Mutating a minibinder against deoxyribosyltransferase

The target is deoxyribosyltransferase: MKIFISQPMQNKTDAEILAERERAIKAAKAKWGDDVEALESFFQGAPAEAKPLWFLGESLKVMADAGAVIVCKGWSNARGCKVEIVAAEAYKLPVFFMIGNKVYEFNE

The starting binder is a 68-residue miniprotein: SPFPSPDETPEQKARREALQRYLKEQSDALERLAETATGEQQAEADRIIQETLKEIIRPFLAAWRASQ

Predicted complex (target, then binder):
């Protein structure tokens, strides 16, 4: 199953982003088994000085291939995460929240 | 719009910020619950987290969206 990982990026190091991504993958595998594939959400080749909206647009394109969206902690202050949740719900993608080390159903 | 509007009134701003604070408070409370629940408490913690997501966070996120 393909998952899209929605996580706060601002004021995070690459190491912090990758560590939270690995936590989300582990939690997803605990729920759905080892054939979970995390879609690429750490973009390369961005235009010089790409604005946050550009990255959000790329995230939405990637999310189109997802079977589920996993929302990581810190989402409540991350506009990108909230927009991704709204988009996922509008297009009937299953949304799960990672709380601690487990994923929980959001929109069934 | 998911972003603050340049035409946002002080009242609209206060409501948006109050919704954001409440969502953060609920999210932080769930993370603390998940961190502190032990063996016998795990099933109850899972029920509380699941209920809070569906009954509190989801409706308040919808209210946040409508306030944009």

Nothing here was measured in a lab, so every structure and every effect on binding is a computed prediction.

If the starting binder is mutated by S27G/T38P/R58T, it is predicted to bind more strongly. Gly27, in helix 1, gives up serine's hydrogen bond and packing with target Trp75, while loop position 38 has no steady contact either way. In helix 2, Arg58 had a salt bridge to target Glu89 and lay against Phe106 and Asn107, whereas threonine only grazes Phe106. Elsewhere, binder Phe3 gains packing on target Lys82 and Val83, and binder Gln20 bonds to Asn77, although Leu53 and Leu61 lose some packing. That rearrangement may outweigh the losses, but no single mutation can be credited. All three are carried forward.

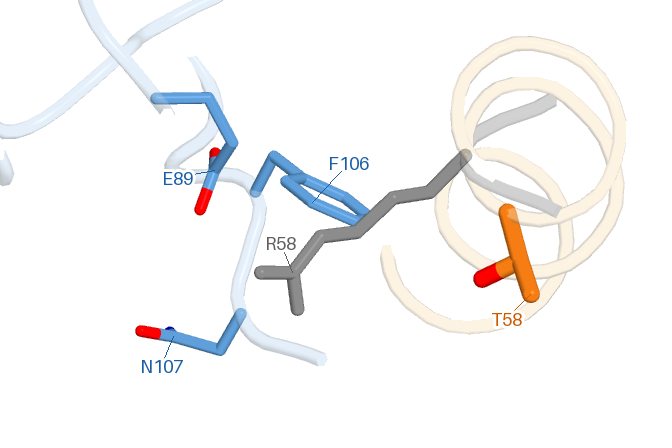
R58T near target Glu89, Phe106 and Asn107, with the old side chain gray, the new one orange and target residues blue. Each close-up shows one of several predicted models, with close polar atoms joined by dashes; a bond that most other predictions lack is treated as absent in the text.

The Q12E/I56M variant's predicted affinity increases over the best design so far. Position 12, in helix 1, has no steady target contact before or after, and methionine at 56, in helix 2, brushes target Trp75 as lightly as isoleucine did. The contacts don't explain the gain, and both mutations are kept.

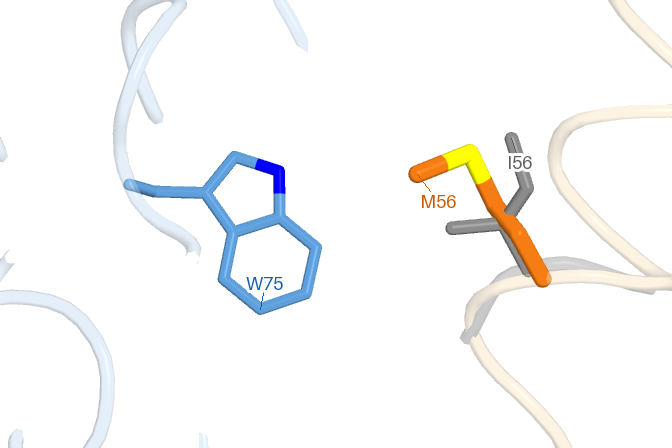
I56M beside target Trp75.

Engineered into the best design so far, F3I/Q42E/Q50Y greatly loosens predicted binding. Phe3, in the binder's N-terminal loop, covered target Lys82, Val83 and Val86, but the smaller isoleucine hardly reaches Val83. In helix 2, Glu42 gains a salt bridge to target Lys102, and Tyr50 trades a hydrogen bond to the Glu105 backbone for packing on Tyr104. Losing the ring at 3 is a plausible cause, and the set is dropped.

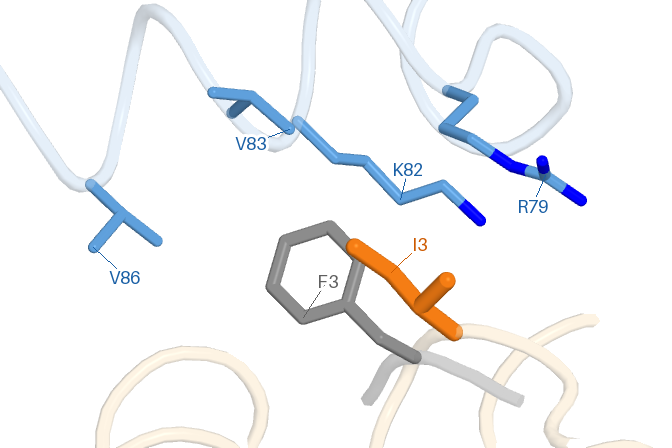
F3I with target Arg79, Lys82, Val83 and Val86.

Relative to the best design so far, P59A seems to favor complex formation in the prediction. Neither residue makes steady target contact. Proline lacks the backbone NH that a helix uses for hydrogen bonding, so alanine probably lets helix 2 form more regularly. The backbone of binder Pro2 gains a hydrogen bond to target Lys82, while binder Gln50 loses its bond to Glu105. Ala59 is carried forward.

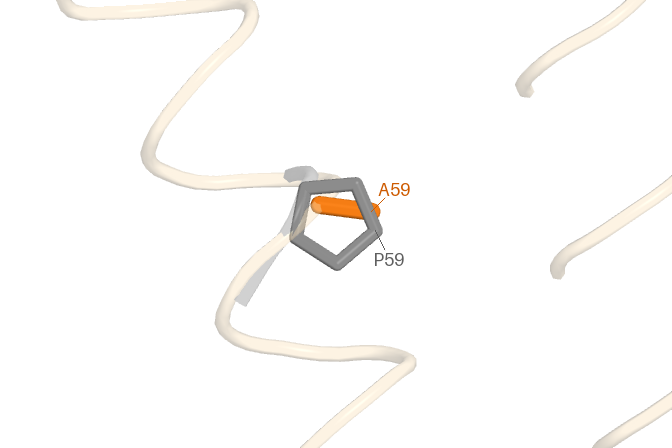
P59A, with no target residue close enough to draw.

If the best design so far receives L23P/I49L/L61F, it is expected to bind far less strongly, and no reliable bound arrangement emerges. Leu23 had rested on target Trp75 and Ser76, Ile49 on Ile99 and Tyr104, and Leu61 on Glu89 and Phe106. A proline within helix 1 is the obvious suspect, though reshaping two packed side chains in helix 2 could also matter. None is kept.

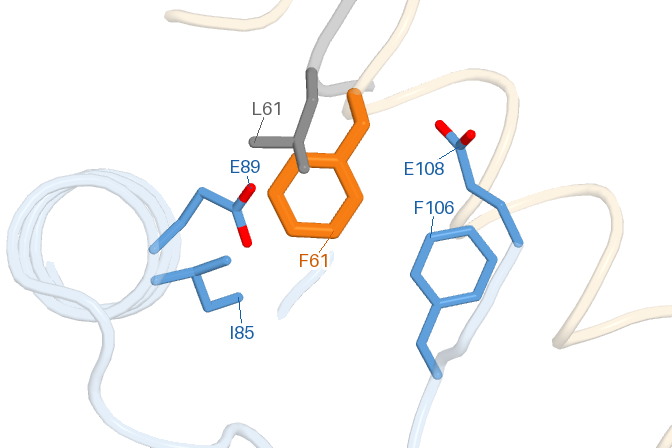
L61F with target Ile85, Glu89, Phe106 and Glu108.

The Q20N/E31M/F60N variant's computed affinity decreases sharply, with no trustworthy placement on the target. In helix 1, Gln20 had bonded to target Asn77, and Glu31 to the Gly100 backbone while touching Lys73 and Ile99. In helix 2, Phe60 had packed against target Trp75, Lys82, Ile85 and Val86. Small, polar asparagine likely suits that greasy patch poorly, and methionine cannot replace glutamate's hydrogen bonding. The candidate is discarded.

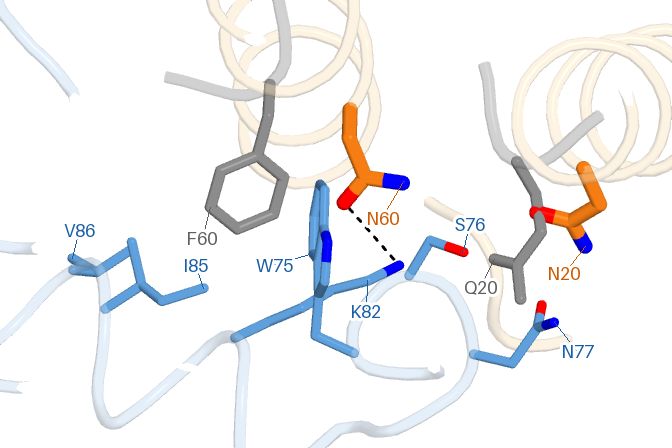
F60N and Q20N with target Trp75, Ser76, Asn77, Lys82, Ile85 and Val86.

Built into the best design so far, L23M/I57N/F60M substantially loosens modelled binding. Met23 retains target Trp75 but loses Ser76. Ile57, in helix 2, sat among the target aromatics Trp75, Phe97 and Phe106, whereas asparagine leaves the first two and bonds to Glu89. Met60 also leaves Trp75, lying on Ile85, Glu89 and Phe106. New contacts, including a salt bridge from binder Lys54 to target Glu105, apparently cannot replace the hydrophobic cover on Trp75. These mutations are dropped.

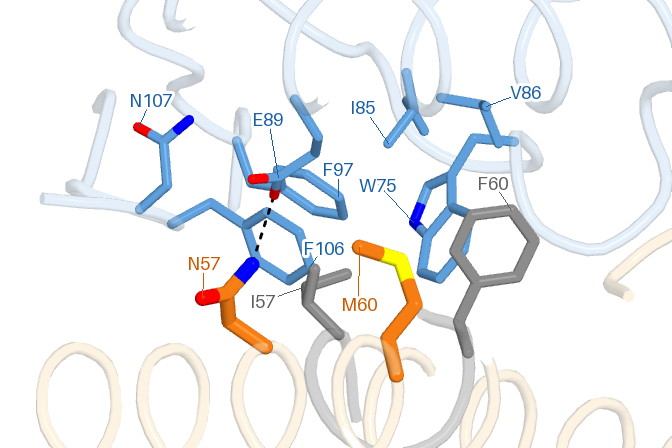
F60M and I57N with target Trp75, Ile85, Val86, Glu89, Phe97, Phe106 and Asn107.

Compared with the best design so far, F3W/A34I is predicted to disfavor complex formation. Trp3 still lies on target Lys82 and Val83 but misses Arg79, which phenylalanine touches in the current design, and binder Pro2 loses its bond to Lys82. Ile34, in helix 1, meets target Ile99 just as alanine did. Extra bulk brings no new partner at either site, and neither mutation stays.

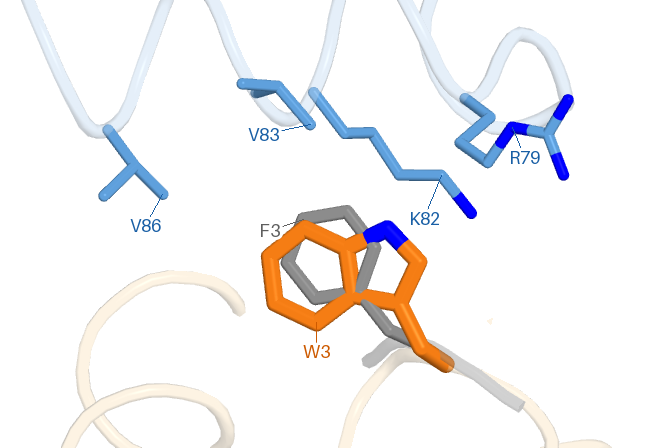
F3W with target Arg79, Lys82, Val83 and Val86.

If the best design so far takes K54A, it is expected to bind about as strongly. Lys54, in helix 2, leaned on target Glu108, and alanine only skims Phe106. Contact with the target's last residue, probably a mobile one, seems to contribute little. With nothing gained, lysine remains.

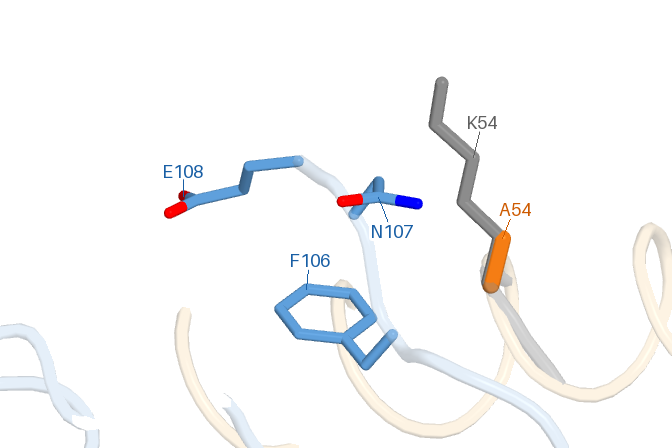
K54A near target Phe106, Asn107 and Glu108.

The E31R/T58S/F60L variant's predicted affinity decreases. Arg31 still touches target Lys73, now positive charge beside positive charge, but loses Ile99 and the Gly100 hydrogen bond. Ser58 grazes target Phe106 as threonine did. Leu60 holds Trp75, Lys82 and Ile85 but falls short of Val86, and binder Pro2 loses its hydrogen bond. Either 31 or 60 could account for the drop, and the candidate is set aside.

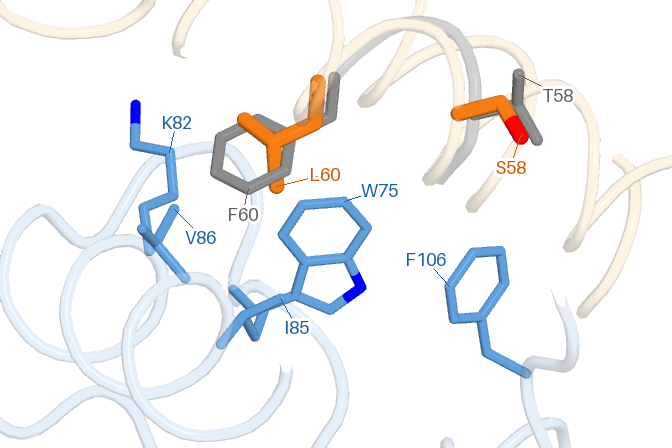
F60L and T58S with target Trp75, Lys82, Ile85, Val86 and Phe106.

Introduced into the best design so far, K24F/E31K/L61R loosens predicted binding considerably. Position 24, in helix 1, remains at the fringe of target Ser76 and Asn77. Lys31, like arginine, keeps only Lys73. Arg61 preserves leucine's partners and adds a salt bridge to target Glu89, but neighboring binder Phe60 slips off Ile85. The new ion pair apparently cannot offset the losses, so nothing is retained.

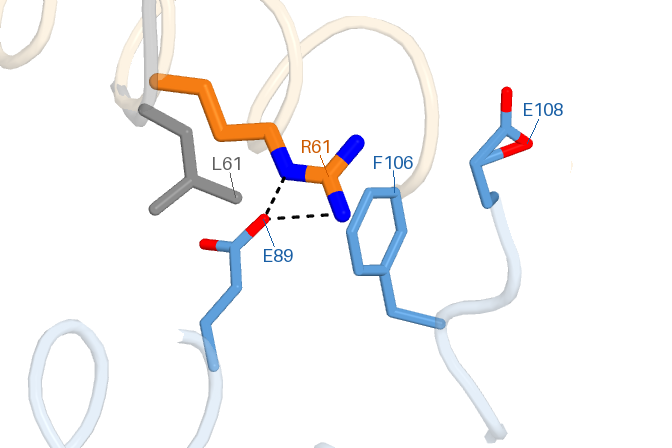
L61R with target Glu89, Phe106 and Glu108.

Relative to the best design so far, W64F seems to leave modelled complex formation essentially unaffected. Both rings, late in helix 2, rest on target Val86, suggesting that the smaller one is enough. Binder Gln50 regains its bond to the target's Glu105 backbone without evident benefit. Trp64 stays.

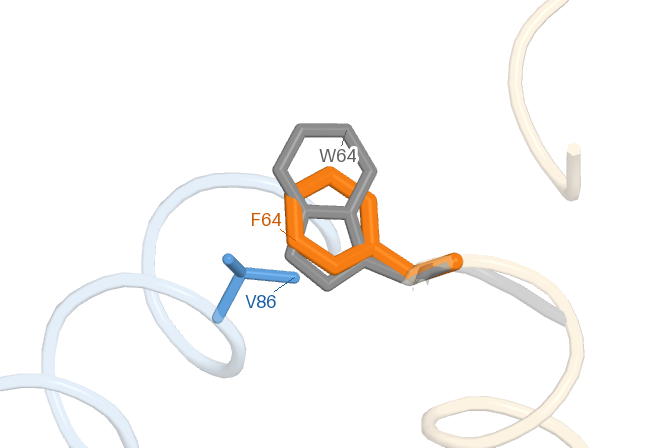
W64F beside target Val86.

If the best design so far is given E31D/W64Y, it is predicted to bind much less strongly. Asp31 keeps the negative charge and touches target Lys73, but loses Ile99 and Gly100, presumably because it is one carbon shorter. Tyr64 no longer holds Val86, perhaps because its hydroxyl prefers water, and binder Gln50 leaves target Tyr104. These conservative-looking mutations cannot be judged separately, and both are dropped.

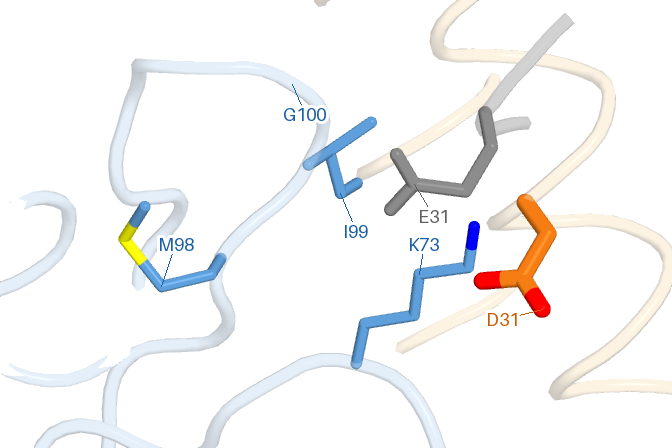
E31D with target Lys73, Met98, Ile99 and Gly100.

The F3I/L53K/F60Y variant's computed affinity falls steeply. Ile3 has no steady contact at all. Leu53, in helix 2, packed on target Phe97 and Tyr104, whereas lysine lies on Phe97 and Ile99, bringing a charge onto a nonpolar surface. Tyr60 loses target Ile85, and the hydrogen bonds from binder Pro2 and Gln20 disappear. Any of the three could contribute, and none is kept.

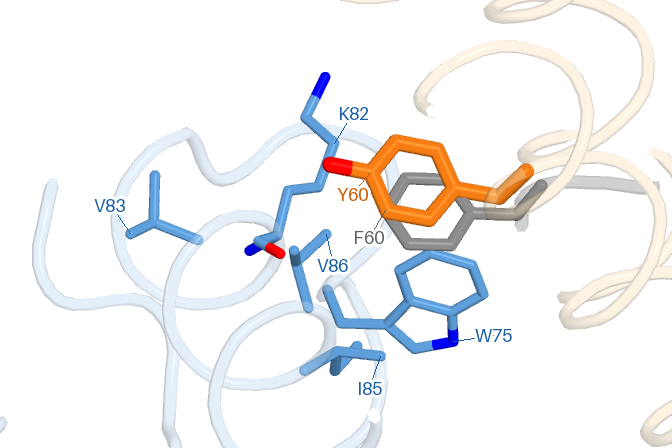
F60Y with target Trp75, Lys82, Val83, Ile85 and Val86.

Engineered alone into the best design so far, L23R greatly loosens predicted binding. Leucine packed on target Trp75 and Ser76, while arginine leaves the tryptophan and only brushes the serine. Binder Pro2 also loses its bond to Lys82. This isolates position 23 as important, probably because a compact, branched hydrophobe fits against the indole better than a long, charged chain. Leu23 stays.

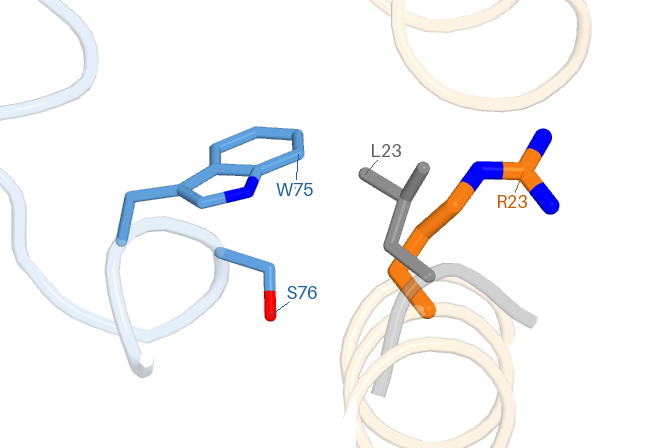
L23R with target Trp75 and Ser76.

Against the best design so far, D46I/L53M is predicted to strongly disfavor complex formation. Asp46, in helix 2, made a salt bridge with target Lys102 and a hydrogen bond with Tyr104, whereas isoleucine can only pack, on Ile99 and Tyr104. Met53 keeps Phe97 but exchanges Tyr104 for Trp75 and Phe106. The binder shifts on the target, rearranging the contacts of its Pro2, Phe3 and Gln20. Asp46 may help fix its position, though this pair cannot establish that. Both mutations are dropped.

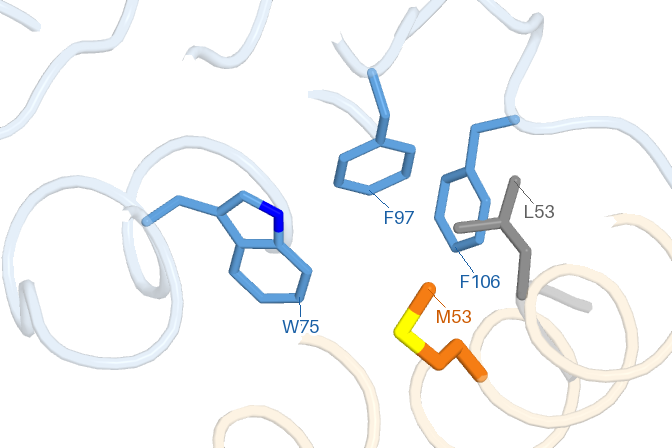
L53M with target Trp75, Phe97 and Phe106, showing the old binder laid onto the new pose.

The best design overall is the fourth candidate, carrying Q12E/S27G/T38P/I56M/R58T/P59A. It has a confidently modelled interface and is predicted to bind far better than the starting design: SPFPSPDETPEEKARREALQRYLKEQGDALERLAETAPGEQQAEADRIIQETLKEMITAFLAAWRASQ

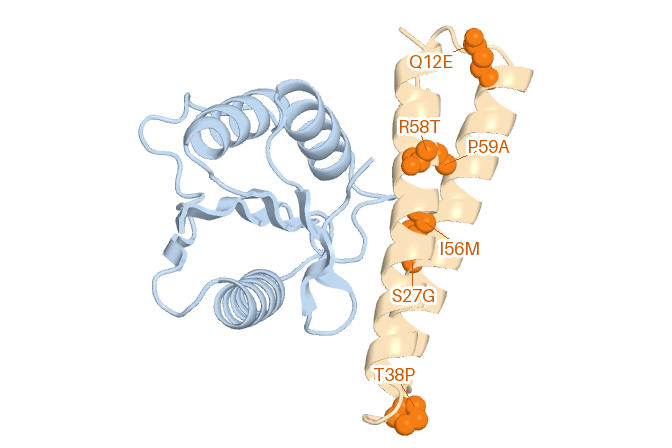
The final complex, with the target pale blue, the binder pale orange and side chains that differ from the start as orange spheres.

The predictions favor a binder that surrounds target Trp75 and the nearby nonpolar surface with well-fitted hydrophobic side chains. That means leucine at binder position 23, isoleucine at 57 and phenylalanine at 60, with Leu53 on target Phe97 and Tyr104, Leu30, Ala34 and Ile49 on Ile99, and Phe3 across Arg79, Lys82 and Val83. Among polar residues, they favor binder Glu31 reaching the target's Gly100 backbone, Asp46 meeting Lys102 and Tyr104, and Gln20 bonding to Asn77. Of these positions, only 23 was changed alone, so the other preferences are less certain. Binder position 64 accepts tryptophan or phenylalanine against target Val86, 54 tolerates alanine, and 59 does better with alanine than proline.

The predictions discourage proline inside the binder's helices, charged or polar residues at 23, 53, 57 and 60, a shorter or positively charged side chain at 31, and giving up hydrophobic packing for an extra salt bridge. The predicted gains all came from candidates that left the main hydrophobic residues in place.